Q: A phenylalanine on one of the target's strands faces two helices of a 63-residue minibinder. The target is a HicB-like antitoxin domain-containing protein from a toxin-antitoxin system.

Target sequence: MKNYFALVDKDPDSAFGIRFPDIPGCFSAADEAEDIVPNAVEALQLWAEDMPVPEPSSHEAILALPDIRSALAEGGYLVSVPLIDNDSAVVRANVTFERGVLRAIDAVARERGITRSAFLSSAARKEIEAKH

Starting binder: MKELLIATLSILIDILEEKAKAGDQLAFDMFEETKVLREKLINGNVSNKLVIRFIKFVEGKLR

Computed backbone of the complex, before any changes:
Amino acid sequence: MKNYFALVDKDPDSAFGIRFPDIPGCFSAADEAEDIVPNAVEALQLWAEDMPVPEPSSHEAILALPDIRSALAEGGYLVSVPLIDNDSAVVRANVTFERGVLRAIDAVARERGITRSAFLSSAARKEIEAKH
Amino acid sequence: MKELLIATLSILIDILEEKAKAGDQLAFDMFEETKVLREKLINGNVSNKLVIRFIKFVEGKLR
Repeated sequence: MKNYFALVDKDPDSAFGIRFPDIPGCFSAADEAEDIVPNAVEALQLWAEDMPVPEPSSHEAILALPDIRSALAEGGYLVSVPLIDNDSAVVRANVTFERGVLRAIDAVARERGITRSAFLSSAARKEIEAKH
Repeated sequence: MKELLIATLSILIDILEEKAKAGDQLAFDMFEETKVLREKLINGNVSNKLVIRFIKFVEGKLR
């Protein structure tokens, strides 16, 4: 799991501003300090869905950036934000089926225009919810 | 609410474009992301809450 530094600042009478030195254009904000990290995580996840994410810079490299030095001098600070796999995270799992059952699974998945994995995930969720 | 946010993003795009033409790199980055976010909001591919946070960030930088 990679971590990216985010610069946090707060102008008078405004929300906290959140931006990523390594990822120009990835921005967020928070009204309360407790929301800074959750909001930064969400913004980073949304960016990663559609955009390439460069390799994270070291703390020392970030501190060497002139615009970061200026922001820190004005009261900004850095937080470390993880790039968390979300609903797009696919965990590889090996499973075994009777041949006839697997053929039926694939036939239904094809009929619905979805993948085997999508069918299995949906069916498992429904079964879990029904037993509760 | 969605229509209001779309209108707000459109206004910010115009303001940010002028600052970007003057050489402000942060304004250029904000201008590009604002355009992307407006399209995502129109298409339903981003939450209103995240858009509101983005607007607050931009407004804080524009003062």

How do the two meet?

A: That phenylalanine is target F27. Binder L26, D29, M30 and E33 reach it from helix 2, and F54 and F57 from helix 3. Farther out, binder lysines and an arginine pair with acidic target residues. All structures and binding changes here are computed, and only experiments could confirm them.

Q: What does the binder swap E33→L do in helix 2?

A: Computed binding goes down sharply. The glutamate lies against target G25, F27 and W47, whereas the leucine mutant cannot be placed reliably on the target. Aromatic neighbors might seem to invite leucine, but its shorter, branched, nonpolar side chain apparently cannot stand in for glutamate.

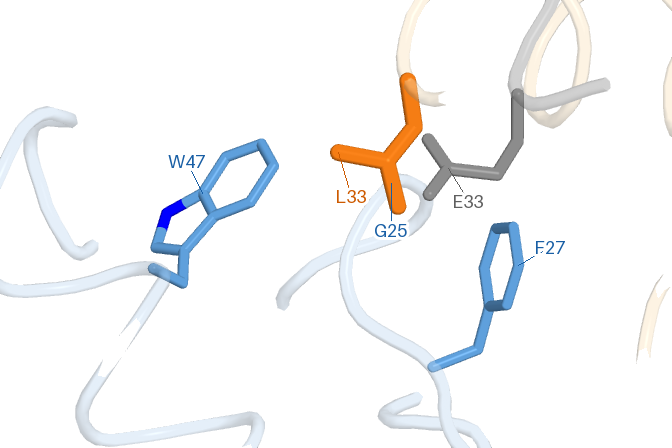
E33→L beside target G25, F27 and W47, with the old side chain gray, the new one orange and target residues blue. Dashes in these pictures mark polar contacts in a single prediction; only those that persist from model to model count as bonds in the text.

Q: How about K40→Y, farther along that helix?

A: The swap is computed to be strongly unfavorable. Binder K40 forms a salt bridge with target D50, and the mutant has no dependable docking arrangement. Tyrosine carries no positive charge, so losing that pairing is a plausible cause, though its bulk could also matter.

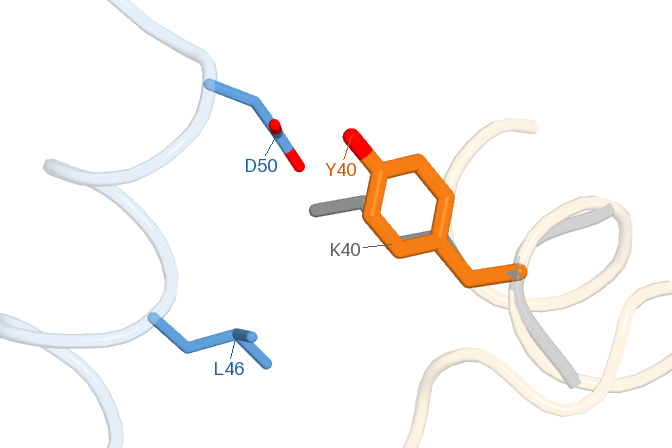
K40→Y laid onto the incumbent's pose, with target L46 and D50.

Q: And a tyrosine elsewhere in helix 2, L26→Y?

A: Computed binding drops a long way. Leucine gives target F27 a compact hydrophobic partner, and with tyrosine the binder's position becomes uncertain. The larger ring and its hydroxyl may not fit that space.

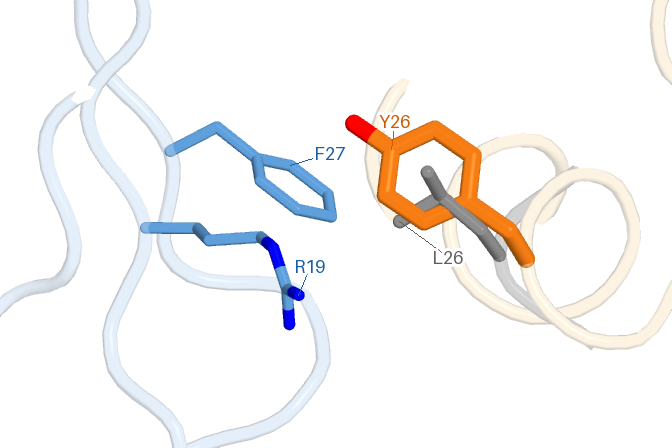
L26→Y superimposed on the incumbent's pose, near target R19 and F27.

Q: What happens with F57→Q in helix 3?

A: It is computed to be very unfavorable, so the starting design remains the incumbent. The binder's ring rests across target strand residues G17, I18, R19 and F27. The mutant yields no trustworthy complex, probably because a flexible polar amide covers that surface poorly.

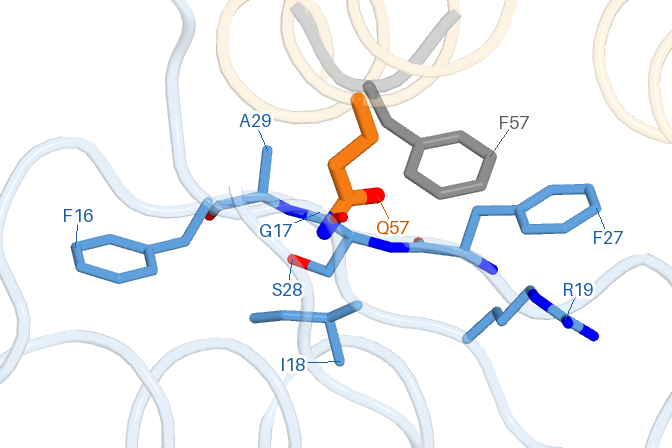
F57→Q overlaid on the incumbent's pose, with target residues including G17, I18, R19 and F27.

Q: What about F54→H, a turn away?

A: Computed binding goes up substantially, and this mutant becomes the incumbent. Histidine sits against target F27 as the phenylalanine does, while binder D29 loses its contact with that ring. A smaller, more polar ring may suit the spot, but the contacts do not explain so large a gain.

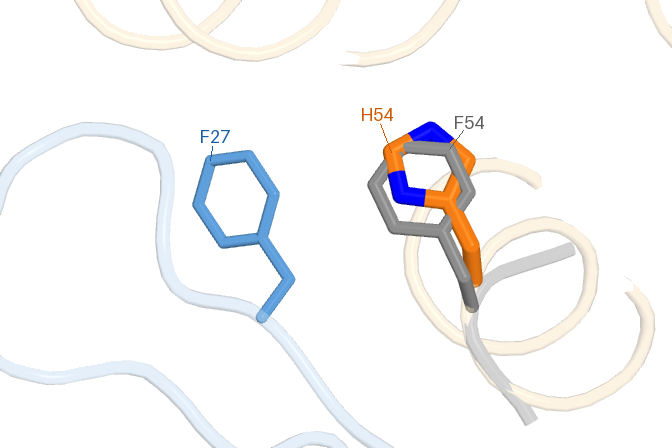
F54→H next to target F27.

Q: With H54 in place, how does F57→M fare?

A: Computed binding falls steeply. The ring's contacts with target G17, I18, R19 and F27 give way to a complex too uncertain to interpret. Methionine is nonpolar, which suggests that hydrophobicity alone is insufficient and that a broad, flat shape matters.

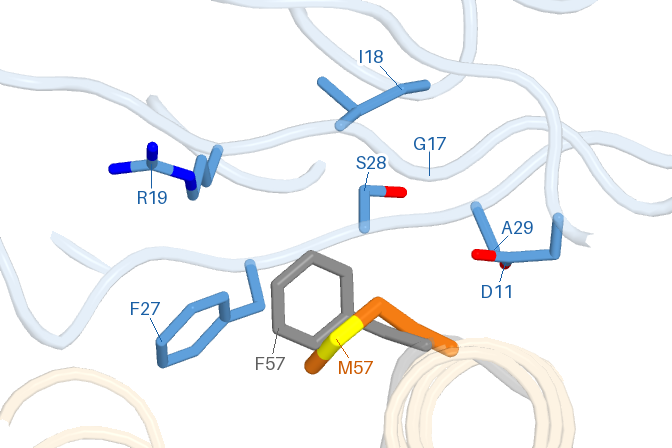
F57→M among target G17, I18, R19, F27 and their neighbors.

Q: And E33→L on this incumbent?

A: It is again computed to be strongly unfavorable. Here the glutamate touches target G25 and F27, and the leucine mutant has no reliable placement. The penalty holds with either ring at binder position 54.

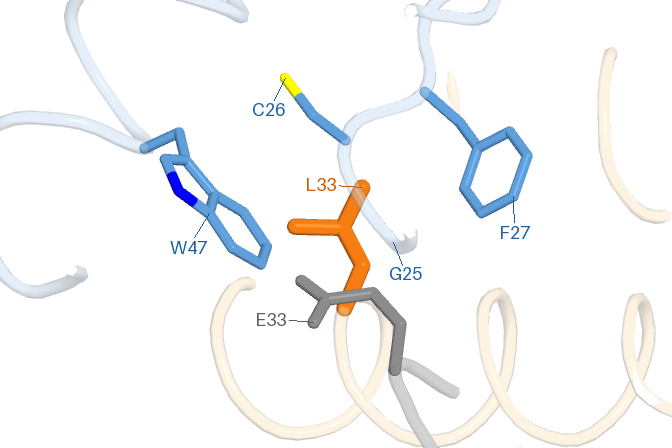
E33→L with target G25, C26, F27 and W47.

Q: What comes of combining L50→F, K56→H and F57→L in helix 3?

A: Computed binding goes far down. In the incumbent, L50 touches target L46, K56 meets target A15 and forms a salt bridge with target D31, and F57 covers its strand patch. The mutant's contacts cannot be read with confidence. Losing the lysine's charge or the ring at 57 could each hurt, but no swap can be singled out.

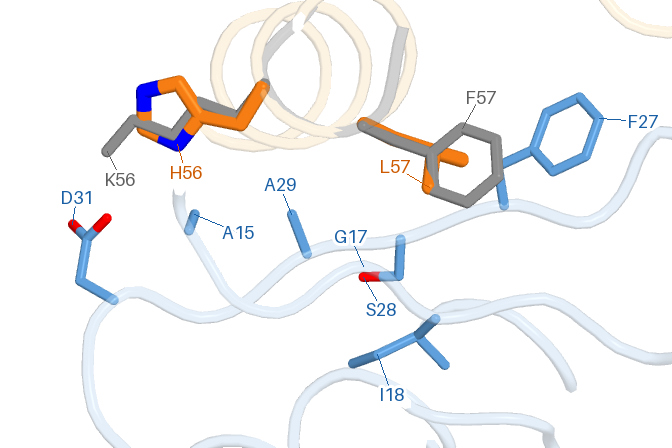
F57→L and K56→H laid onto the incumbent's pose, with target residues including A15, G17, F27 and D31.

Q: What does R53→L do by itself, in the same helix?

A: It lowers computed binding. Arginine lies against target N39, hydrogen-bonds to it and forms a salt bridge with target E42. Leucine still touches N39 but can make neither polar interaction, which probably accounts for the decline.

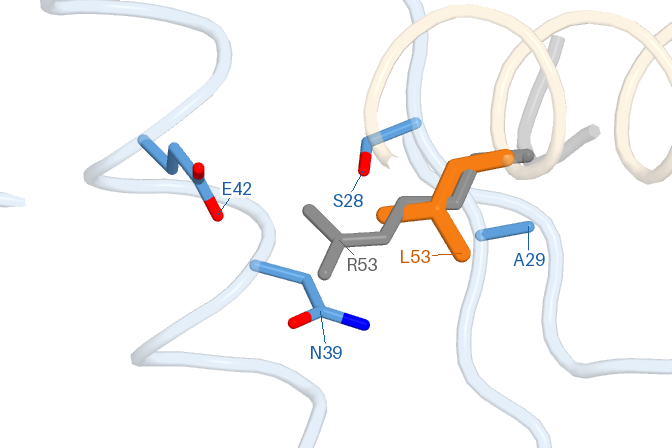
R53→L near target S28, A29, N39 and E42.

Q: Suppose L4→E and D14→P in helix 1 come together with L50→Q in helix 3?

A: The combination is computed to be favorable, and all three swaps enter the incumbent. Positions 4 and 14 make no lasting contact with the target before or after. Q50 keeps the leucine's contact with target L46 and adds a hydrogen bond to the backbone of target F27. That bond, impossible for a leucine side chain, is an appealing explanation, although the helix 1 swaps may contribute.

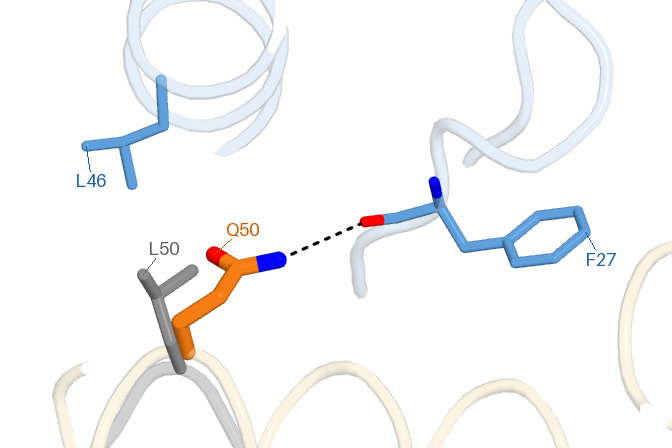
L50→Q beside target F27 and L46.

Q: How does E33→D compare?

A: Computed binding goes down heavily. Aspartate touches target G25 and F27 just as glutamate does, but elsewhere binder K49 loses a salt bridge with target E42. Since the charge is unchanged, the shorter reach may shift how the binder sits. The local contacts alone do not account for the size of the drop.

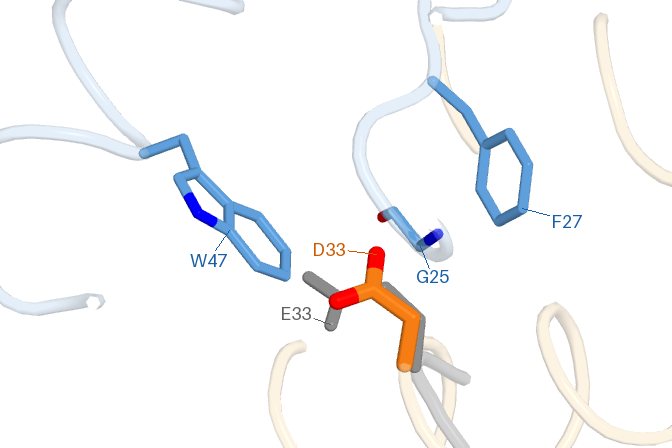
E33→D with target G25, F27 and W47.

Q: What about M30→Q and E32→M in helix 2, plus E59→I in helix 3?

A: Together they are computed to be highly unfavorable. M30 leans on target F27, while E32 and E59 have no persistent target partner, and the mutant finds no convincing position. Putting a polar amide in place of methionine beside the ring may be costly, but the other swaps could share the blame.

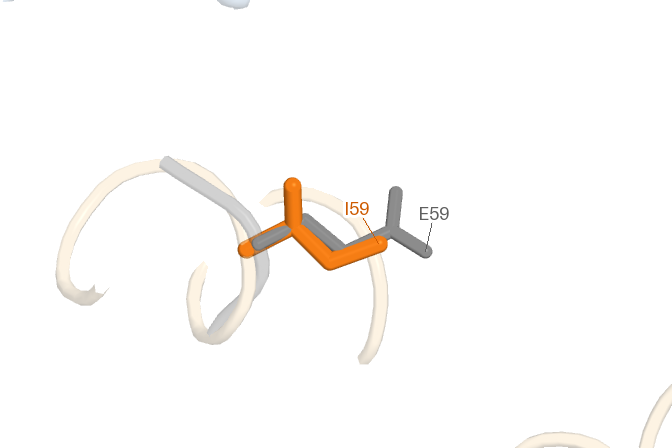
E59→I overlaid on the incumbent's pose, with no target residue near enough to draw.

Q: And E33→F, Q50→W and F57→V together?

A: Computed binding plunges, and the bound arrangement is unclear. The swaps replace the glutamate beside target G25 and F27, the glutamine bonded to the target backbone, and the ring spanning target G17, I18 and R19. Extra bulk at 33 and 50 or too little at 57 could be responsible.

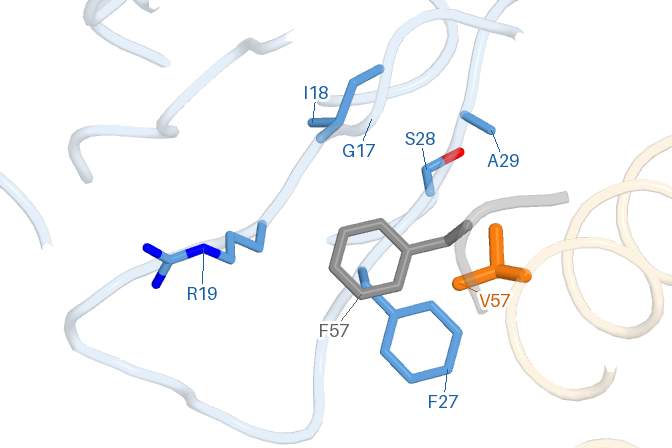
F57→V facing target G17, I18, R19, F27, S28 and A29.

Q: What does reversing the charge with E33→R do?

A: Computed binding goes up, making this mutant the incumbent. Arginine keeps the contacts with target G25 and F27 and also reaches W47. Binder D29 regains target F27, binder V46 meets target L46, and Q50 hydrogen-bonds to the backbone of target E42, although K49 loses its salt bridge to that residue. Arginine's long chain and flat, charged tip can lie along aromatic rings. With glutamate also well ahead of aspartate and leucine, length plus a polar end seems to matter more than the sign of the charge.

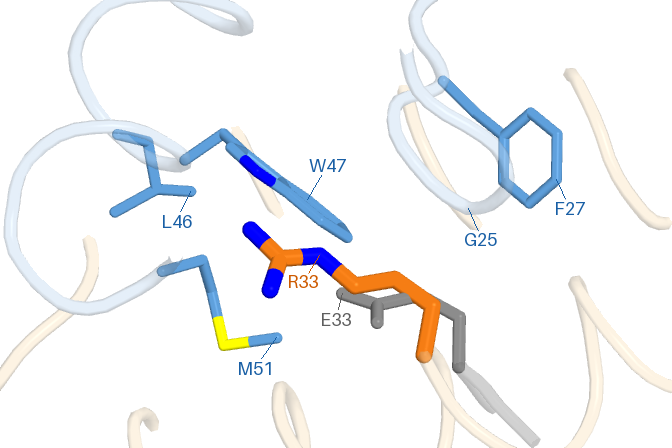
E33→R amid target G25, F27, L46, W47 and M51.

Q: How about G60→E, near the end of helix 3?

A: Computed binding is essentially unchanged, and the incumbent keeps its glycine. G60 only grazes target D11. Glutamate contacts target S14 but brings its negative charge close to that of D11, and binder R33 loses touch with target F27. The gain and the costs may cancel.

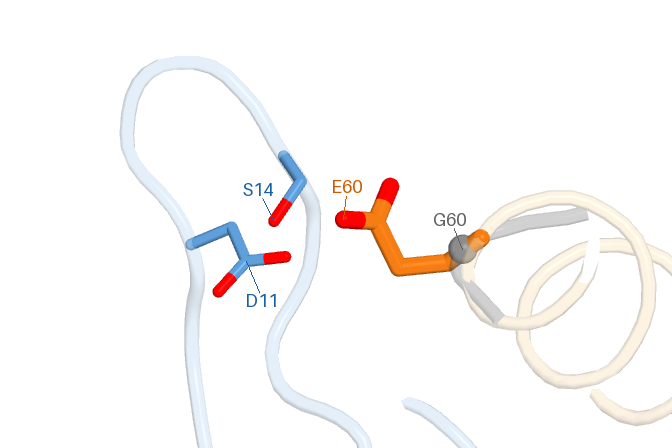
G60→E near target D11 and S14.

Q: What happens with R33→H, G60→Y and, in the terminal loop, R63→Y?

A: The set is computed to be unfavorable. H33 retains target G25 and W47 but loses F27, and Y63 gives up the arginine's faint contact with target D11 and S14. Y60 reaches much farther than glycine, lying against target D9, K10, D11, S14 and G17 and hydrogen-bonding to D9 and the K10 backbone. Those additions may be outweighed by the loss at 33, though the tyrosine's own effect is unknown.

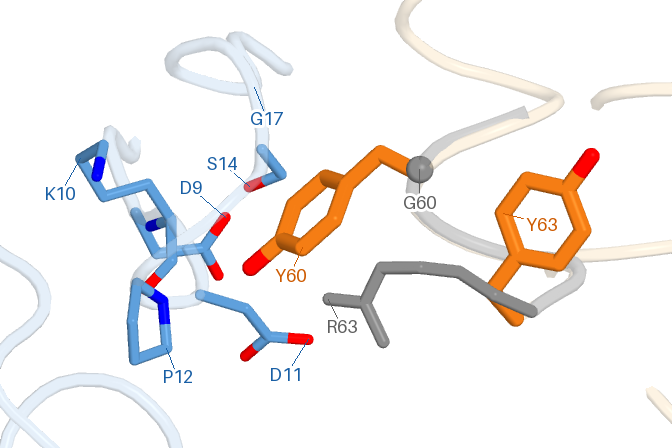
G60→Y and R63→Y with target D9, K10, D11, P12, S14 and G17.

Q: And R63→F alone?

A: Computed binding stays about level, so the swap is not kept. Arginine merely brushes target D11 and S14, and phenylalanine makes no sustained contact. This end of the binder appears to contribute little.

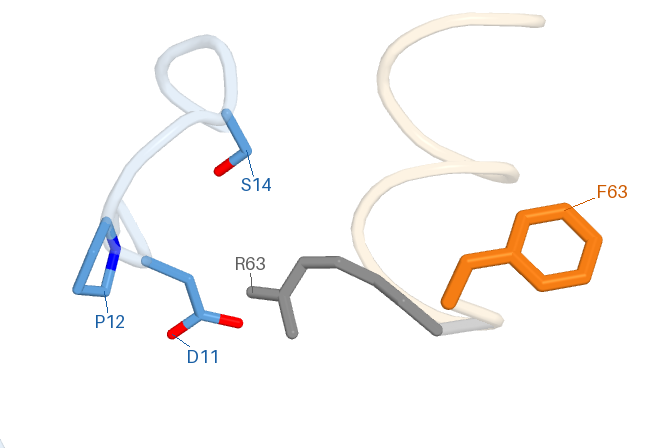
R63→F near target D11, P12 and S14.

Q: What is the effect of R33→P?

A: A large fall in computed binding. Proline touches target G25 but no longer reaches F27 or W47, and binder D29 also loses target F27. Besides being short, proline lacks the backbone NH used in helical hydrogen bonds, so it may distort helix 2.

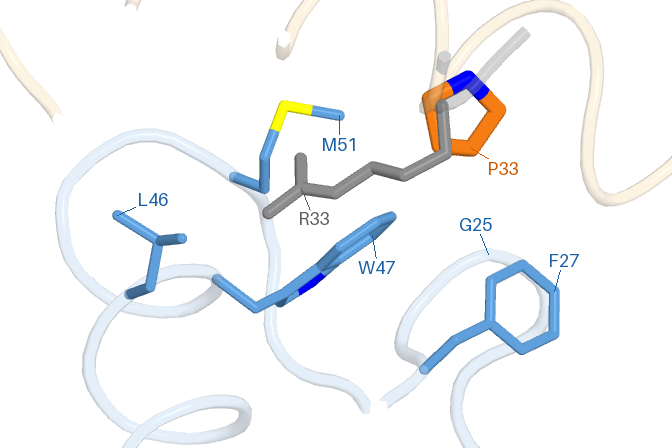
R33→P with target G25, F27, L46, W47 and M51.

Q: How does L5→I in helix 1 fare alongside F28→Y and R33→E in helix 2?

A: Computed binding goes down. Binder positions 5 and 28 have no regular target contact in either form, while E33 keeps target G25 and loses F27 and W47. Binder K49 recovers its salt bridge with target E42, but the D29 and V46 contacts and Q50's bond to the E42 backbone disappear. This largely reverses the changes seen with E33→R, pointing to position 33 without excluding the other swaps.

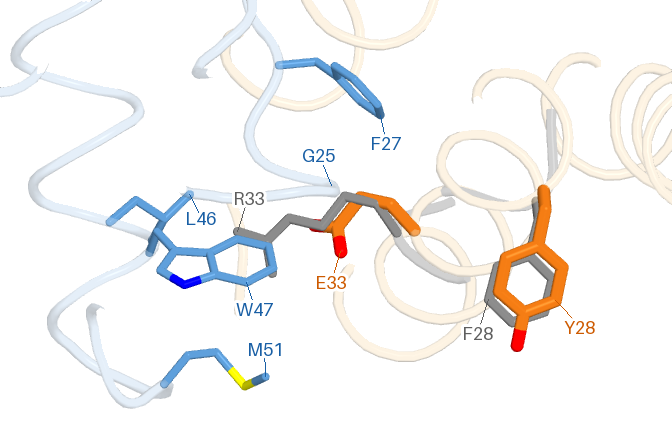
R33→E and F28→Y with target G25, F27, L46, W47 and M51.

Q: Which design ranks highest overall?

A: The incumbent carrying L4→E, D14→P, E33→R, L50→Q and F54→H. Its computed binding is far above that of the start, and its interface is predicted with confidence.

Final binder: MKEELIATLSILIPILEEKAKAGDQLAFDMFERTKVLREKLINGNVSNKQVIRHIKFVEGKLR

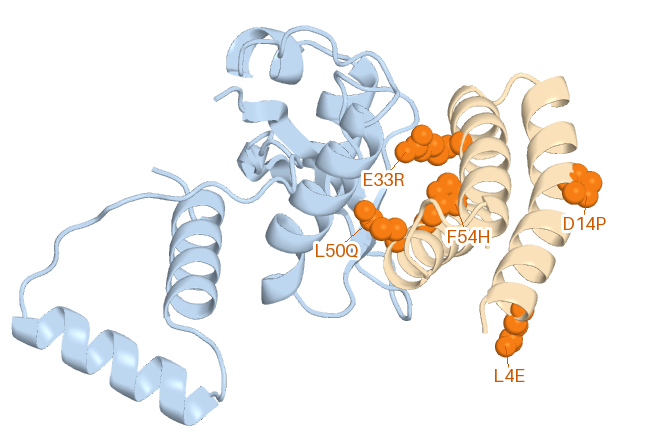
The whole final complex, with the target pale blue, the binder pale orange and side chains that differ from the start as orange spheres.

Q: So what does this target want from a binder?

A: The predictions favor surrounding target F27 with binder L26, D29, M30, R33, H54 and F57. That means a compact hydrophobic side chain at 26, probably methionine at 30, histidine over phenylalanine at 54, and a flat aromatic ring at 57 to cover the strands. Position 33 does best with a long, polar-tipped side chain, particularly arginine extending to target W47.

Around that center, they favor polar partners: binder K40 for target D50, and binder R53 for target N39 and E42. Binder K56 and K61 pair with target D31 and D9, though their separate worth is untested. Glutamine at 50, supported only as part of a combination, touches target L46 and in the final model bonds to the backbone of target E42.

The predictions argue against leucine, aspartate or proline at 33, tyrosine at 26, giving up the ring at 57, and removing the positive charge at 40 or 53. The swaps tried at 60 and 63 bring no computed gain, even in mutants that add contacts.